# An antibody Fv against integrase, side chain by side chain

Our starting design was an antibody Fv that sat against a largely helical surface of integrase, reaching it with loops from both the heavy chain (HC) and the light chain (LC). All structures and binding effects here were computed, and would need experiments to confirm them.

The target sequence: MLPKLAQEIRRDHGRAVADLSPQALRDEVARSHDHAAYALKITYLPTLVAWIKADVAWARGLRSNPTADLWIRRSTTPSLTAADLLAPLGR

The starting design: VH: EVQLVQSGAEVKKPGSSVKVSCKASGGSFSDRPYSWVRQAPGQGLEWMGGILAALDYTNYAQKFQGRVTITADESTSTAYMELSSLRSEDTAVYYCARRPGPLLFYLDSWGQGTLVTVSS VL: NFMLTQPHSVSESPGKTVTISCTRSSGSSGRLIVYWYQQRPGSAPTTVIYRNDERPSGVPDRFSGSIDSSSNSASLTISGLKTEDEADYYCQSFEFSTNYLVFGGGTKLTVL

A model of the two together, with the target as the first chain:
């Protein structure tokens, strides 16, 4: 999953990650995944993928954003809450 | 559509404090971030800080840390900004403005502004 | 924190096109996202471009925005200039890790 996701990010958001080597991009994707899956408990795969793409390509630091982090951590439905936060960003 | 109405103009002496209010109506309050932005005469816009009441979260620009306090009253849908130890350089129009969500970083609604004049 | 640099002033004749630049200081990484505001004297700012190139309802299509990632900059372009376009224009971005908002210094547009 993660190596393919890094390839998709390079393909679809290459300019956003142009400063990252192939290995640096894979490392960022892994770090983003581990935070979202294990700290935030985002378990619904389509939402997890969308979160990682936003964190690595679009926003650089979404996983360290204090209001997004608190918003998801207070939720009893982290995957749904994350999807709702991301919906405006996918425009 | 939210409307933001601020308290009236104030004249203050150096060393005193000012507290400006911003009442929101016609929209959600607690789950939207509110920011305070000031503009000295003839100068540009300067972000001071903000609040997201639902999370009890505040943040302040480093320049104002220690002098500014931003609070909110959810029951009246009102945000407040208090600036202490006023100097003549704090003479400005103070705006409150709303962001439409926690990960949307533009200001989609602005109050009318509050002129604060600091003079001896 | 990063800074956003705008030209202090620009001028152009009615009917012509003007471009206002907004450059993010070096050392910042990640996607550059810029919003543009128009401020007339005595009034609060209003949004003319959000998310780099999107116009709010009611903003004329002669206003457009763009991003140039290679130069770490954004541009506001106003074509078919009208005298009512004379105003101050501000770019704004943000820092995700702090939720800080960052404004450019502002550009005074004169339409002669």

Numbering ran sequentially along each chain; binder residues are marked HC or LC, and unmarked ones belong to the target. In CDR-H2, HC Leu55 lay against Thr67, Leu70, Trp71 and Arg74. In CDR-H3, HC Leu103 occupied a hydrophobic patch formed by Leu62, Ala68, Leu85 and Leu89. In CDR-L3, LC Phe96 covered Ala59, Gly61, Leu62 and Asn65. Each candidate was compared with its parent, the best design at that point.

## HC L103Y and LC F96Q

Upon HC L103Y with LC F96Q, the complex was predicted to form less readily. Two hydrophobic contact residues had become more polar, a plausible cost, but without a reliable pose neither replacement could be singled out.

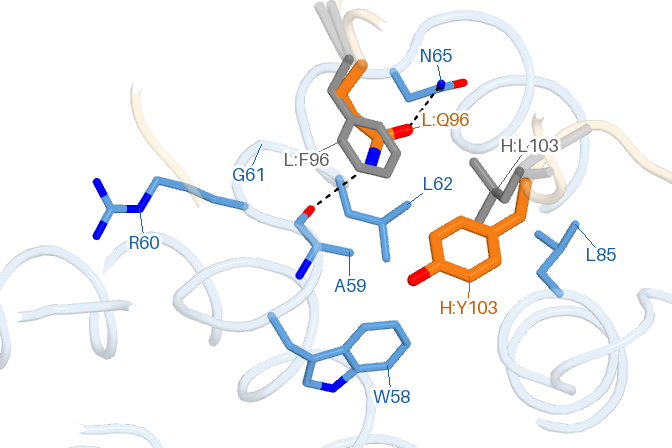
HC L103Y and LC F96Q near target Leu62, Asn65 and Leu85, with old side chains gray, new ones orange and target residues blue. These views use one predicted model apiece and draw its polar contacts as dashes; only those that persist from model to model count as bonds in the text.

## LC E54M/F96R

Given LC E54M/F96R, the model expected essentially unaltered binding, so the parent stayed. LC Arg96 kept Gly61 and a backbone hydrogen bond to Asn65, while trading its other packing for Trp58. In CDR-L2, LC position 54 only grazed Arg91 with either side chain.

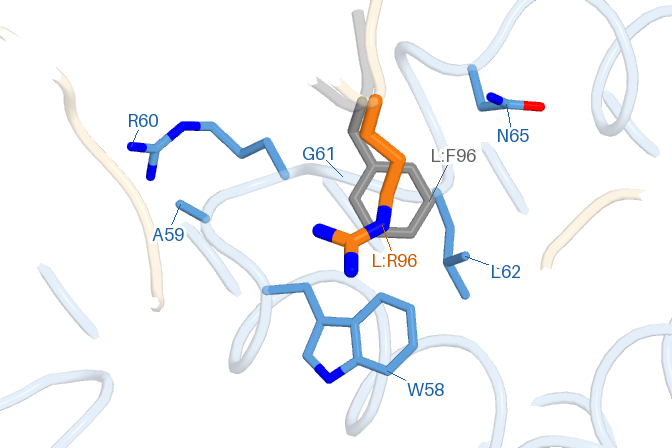
LC F96R beside target Trp58, Gly61 and Asn65.

## HC Y57L

Scoring placed HC Y57L about level with the parent in predicted binding, and it was set aside. This CDR-H2 residue kept Thr67 and exchanged Pro66 for Leu70, suggesting that the aromatic ring was dispensable.

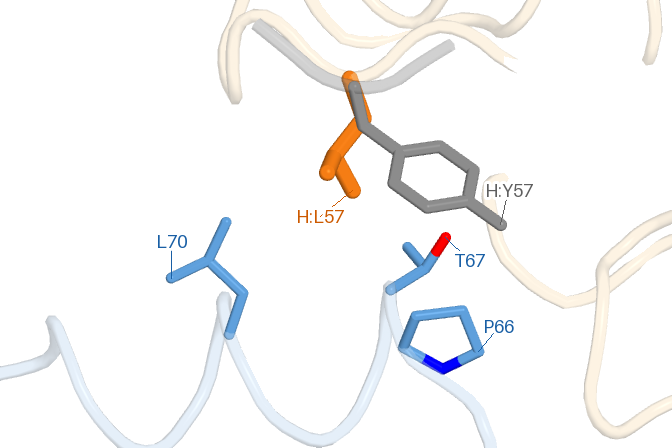
HC Y57L beside target Pro66, Thr67 and Leu70.

## HC Y57G/L103Q

The HC Y57G/L103Q candidate looked like a far worse binder in the model, and gave no dependable pose. Glycine removed the side chain that had met Pro66 and Thr67, while glutamine offered an amide to the hydrophobic patch. Either could have hurt.

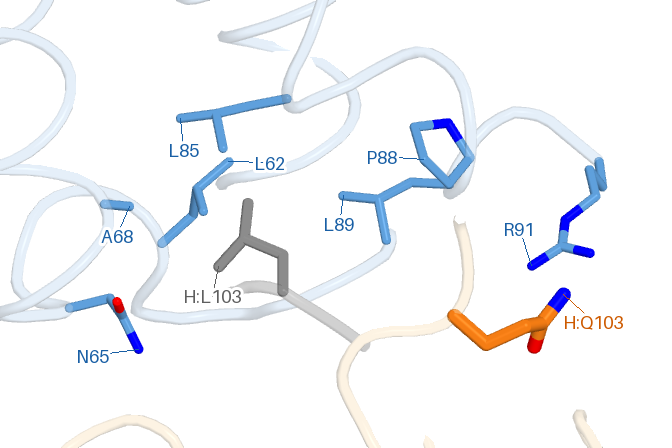
HC L103Q, laid onto the parent's pose, near target Leu62, Leu85 and Leu89.

## HC P102V

For HC P102V, predicted binding strength grew, and this candidate became the parent. The CDR-H3 proline had touched Trp71 and Leu85; valine touched Thr67 and Leu85. That exchange hardly explained the gain, though releasing proline's backbone constraint may have helped the loop settle.

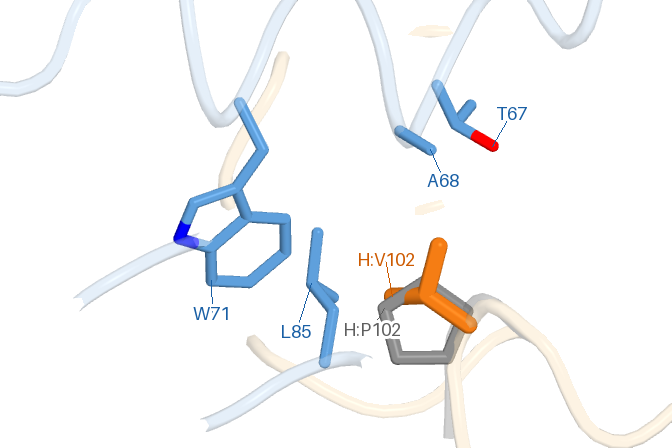
HC P102V among target Thr67, Trp71 and Leu85.

## HC V102Q and LC F96I

Upon HC V102Q with LC F96I, the modelled complex formed more readily, and both replacements were carried forward. HC Gln102 kept Leu85 and reached Trp71 in place of Thr67. LC Ile96 stopped packing against Asn65 but retained the backbone hydrogen bond to it, along with Ala59, Gly61 and Leu62. Glutamine's length may have helped, but we could not divide the credit.

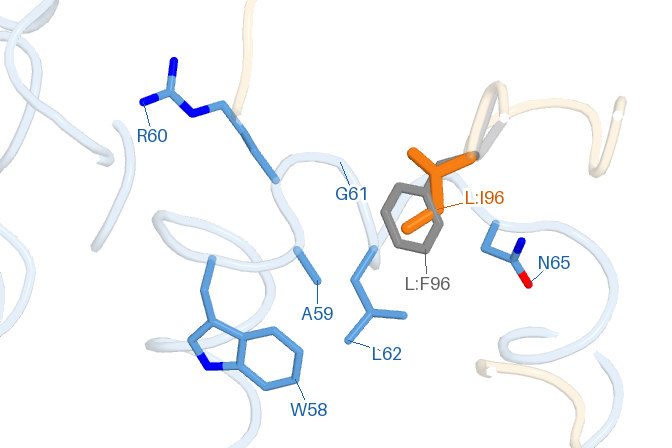
LC F96I beside target Ala59, Gly61, Leu62 and Asn65.

## HC F105R

Given HC F105R, the model expected greatly diminished binding and found no trustworthy pose. This CDR-H3 phenylalanine had only brushed Asn65, so direct contact explained little. Perhaps its ring supported the loop in a way that a flexible, charged side chain could not.

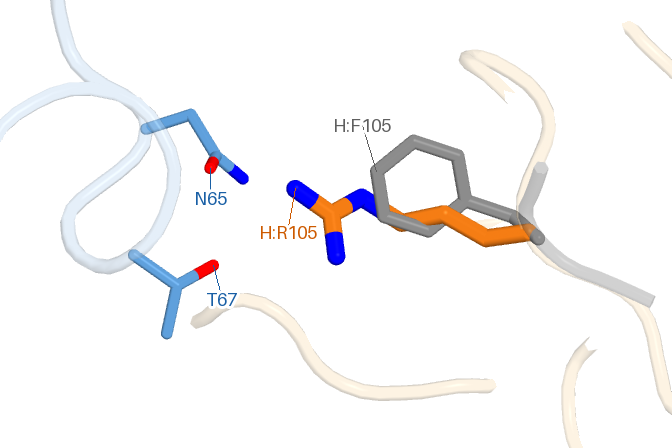
HC F105R, laid onto the parent's pose, near target Asn65 and Thr67.

## HC A54M/L55E

Scoring put HC A54M/L55E roughly level with the parent in predicted binding, and the parent stayed. HC Met54 added Arg74 to alanine's contact with Trp71, while HC Glu55 let go of both, keeping Thr67 and Leu70. HC Gln102 also gained a hydrogen bond to Thr67, so gains and losses may have cancelled.

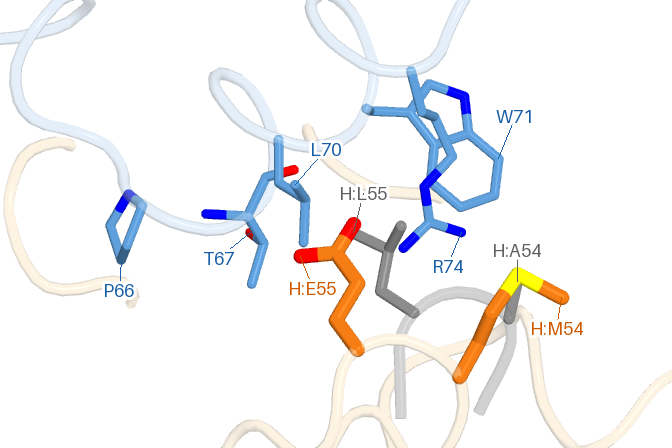
HC A54M/L55E beside target Thr67, Leu70, Trp71 and Arg74.

## HC F105Y

The HC F105Y candidate looked like neither a better nor a worse binder in the model, and was not kept. Tyrosine preserved the ring and turned a glancing contact with Asn65 into a hydrogen bond. Such a bond may only repay the cost of taking polar groups out of water.

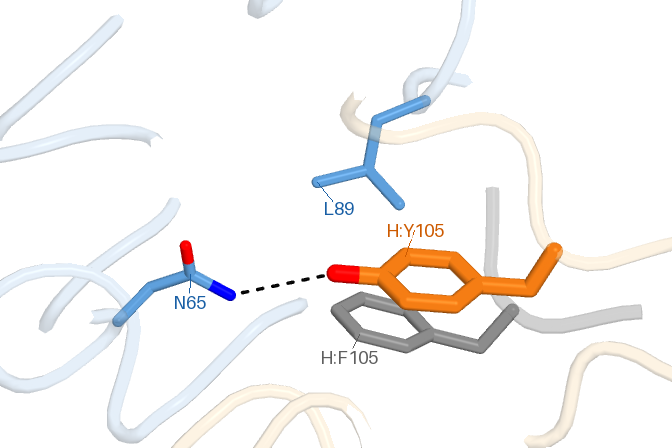
HC F105Y near target Asn65 and Leu89.

## HC L103V

For HC L103V, predicted binding strength shrank sharply. Valine still met Leu85 and Leu89 but lost Leu62, and LC Ile96 lost Ala59. Being hydrophobic was apparently not enough: a shorter side chain, branched close to the backbone, probably filled this space poorly.

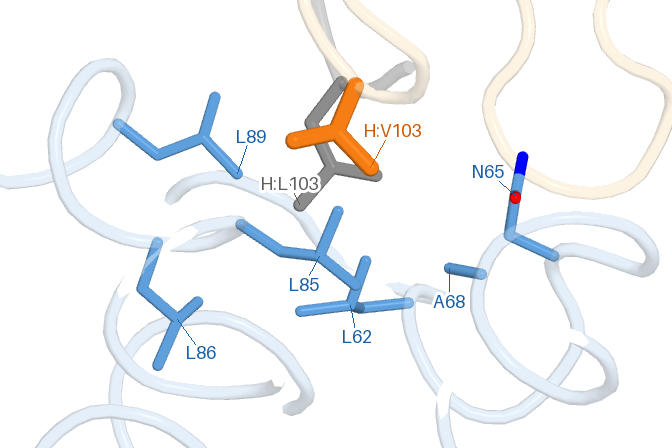
HC L103V among target Leu62, Leu85 and Leu89.

## HC L55Y and LC I96Y

Upon HC L55Y with LC I96Y, the complex was predicted to form far less readily, and its pose was uncertain. Bulky phenol rings had replaced aliphatic groups near Trp71 and Leu62, respectively. Crowding at either site was possible, but remained a guess.

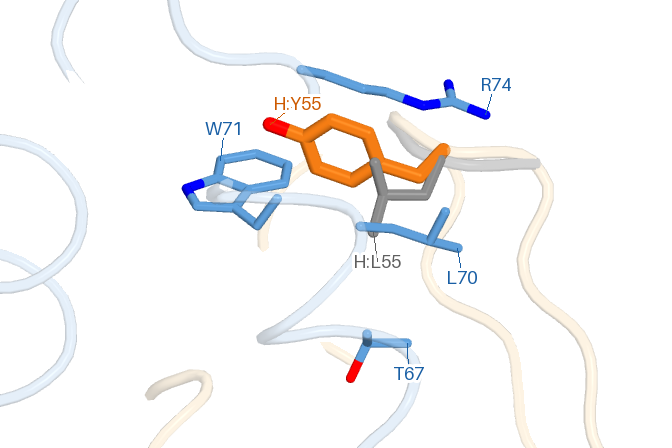
HC L55Y, laid onto the parent's pose, near target Leu70, Trp71 and Arg74.

## LC L101I

Given LC L101I, the model expected much the same binding. Neither side chain at this CDR-L3 position held a lasting contact with the target. LC Ser29 picked up Arg60, to no evident benefit, and the parent stayed.

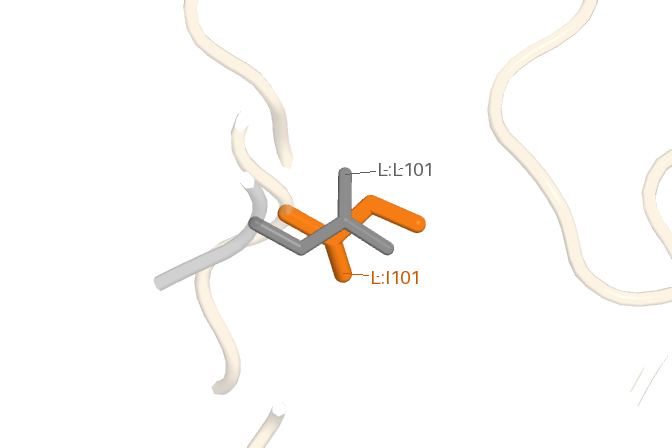
LC L101I, with no target residue close enough to draw.

## HC F105D

Scoring placed HC F105D below the parent in predicted binding. Aspartate skimmed Pro88 instead of Asn65, while HC Ala54 lost Trp71, HC Leu103 traded Leu62 for Ala68, and HC Leu104 lost Pro88. These scattered changes fitted the idea that a ring here steadied the binding loops.

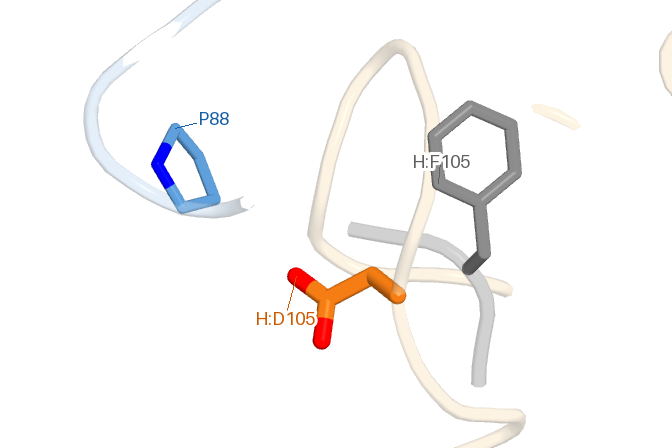
HC F105D near target Pro88, with the parent laid onto the new pose.

## HC L103M

The HC L103M candidate looked like a better binder in the model, and became the parent. Methionine kept Leu85 and Leu89, and LC Phe94 and LC Ile96 now also closed around Leu89. Notice that methionine lost Leu62 just as valine had, so that contact could not explain their different fates. A long, flexible side chain more likely let the two chains fit together around the patch.

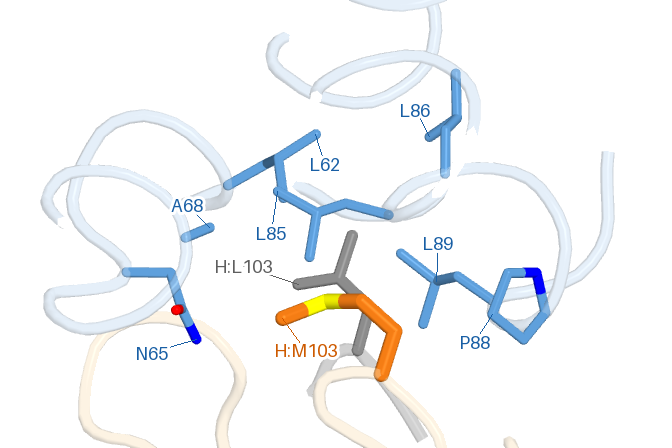
HC L103M among target Leu62, Leu85 and Leu89.

## HC L55D and LC R31Y

For HC L55D with LC R31Y, predicted binding strength fell steeply. HC Asp55 kept Leu70 and hydrogen-bonded to Trp71, but gave up leucine's other packing. The pose shifted, and HC Leu52 and HC Ala54 both came away from Trp71. In CDR-L1, LC Tyr31 preserved arginine's hold on Trp58 and removed a like charge near Arg91. The lost contacts clustered in CDR-H2, although neither replacement was tested alone.

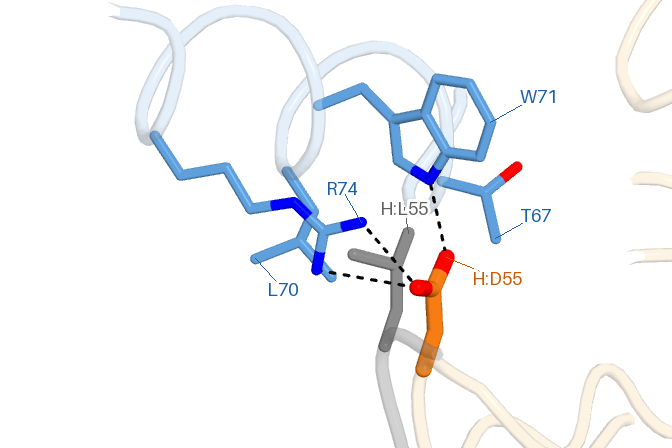
HC L55D beside target Thr67, Leu70, Trp71 and Arg74.

## LC S97E

Upon LC S97E, the modelled complex formed less readily. This CDR-L3 residue kept Gly61 and even added Ser64, so the contacts did not explain the decline. Partly burying a charge without a partner was one possible cost.

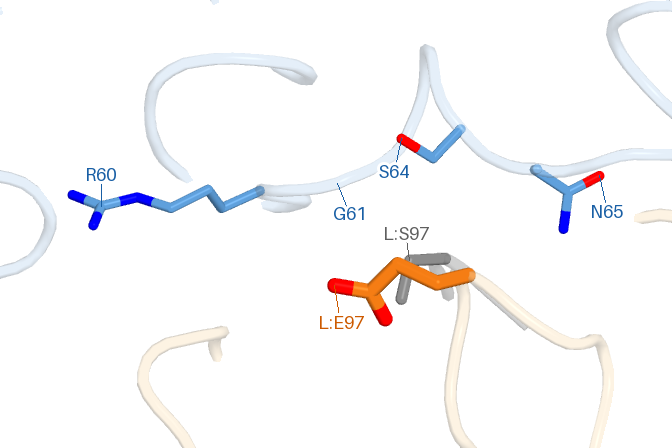
LC S97E beside target Gly61 and Ser64.

## HC L55F and LC R31F

Given HC L55F with LC R31F, the model expected diminished binding. LC Phe31 kept Trp58 and rested against Arg91 without the former charge repulsion. HC Phe55 lost Thr67, however, and Trp71 parted from HC Leu52 and HC Ala54 while meeting HC Asp31. The larger ring may have displaced its CDR-H2 neighbours, but the pairing left the cause open.

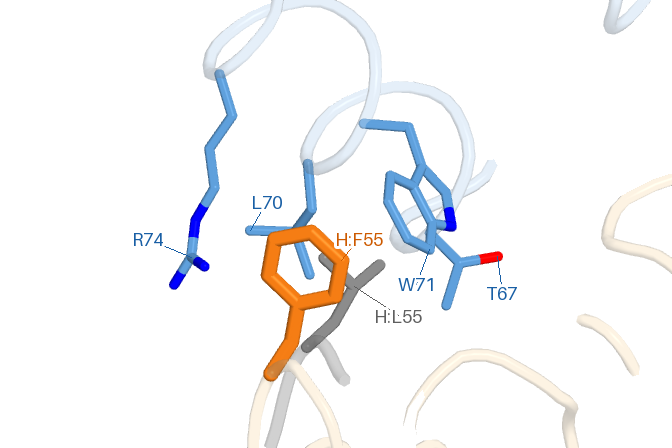
HC L55F beside target Thr67, Leu70, Trp71 and Arg74.

## The final design and what the target favored

The best design overall carried HC P102Q/L103M and LC F96I, and its predicted binding was far better than that of the start.

Its sequence: VH: EVQLVQSGAEVKKPGSSVKVSCKASGGSFSDRPYSWVRQAPGQGLEWMGGILAALDYTNYAQKFQGRVTITADESTSTAYMELSSLRSEDTAVYYCARRPGQMLFYLDSWGQGTLVTVSS VL: NFMLTQPHSVSESPGKTVTISCTRSSGSSGRLIVYWYQQRPGSAPTTVIYRNDERPSGVPDRFSGSIDSSSNSASLTISGLKTEDEADYYCQSFEISTNYLVFGGGTKLTVL

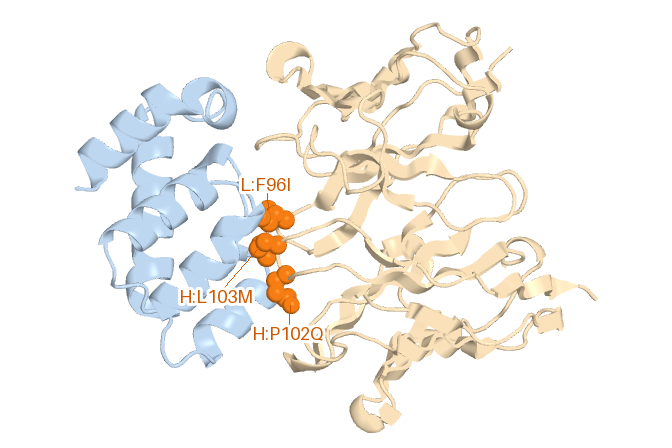
The final complex, with the target pale blue, the binder pale orange and side chains that differ from the start as orange spheres.

So what did this target want? The predictions favored a long hydrophobic side chain at HC 103 against Leu85 and Leu89, with methionine ahead of leucine and valine far behind. Next door, they favored replacing proline, and in the final model HC Gln102 lay against Leu85 and hydrogen-bonded to Trp71. HC 105 did best with an aromatic ring, either phenylalanine or tyrosine.

Around Trp71, the favored arrangement was close nonpolar packing by HC Leu52, HC Ala54 and HC Leu55, although HC A54M/L55E was tolerated. LC Ile96 supplied hydrophobic contact with Ala59, Gly61, Leu62 and Leu89 and a backbone hydrogen bond to Asn65. LC Arg31 held Trp58, and LC Asn99 hydrogen-bonded to Asn65 and Thr67.

The predictions argued against shortening HC 103, putting a charge at HC 105 or placing glutamate at LC 97. Less firmly, because those replacements came in pairs, they also discouraged polar residues at HC 103 and aspartate or aromatic rings at HC 55.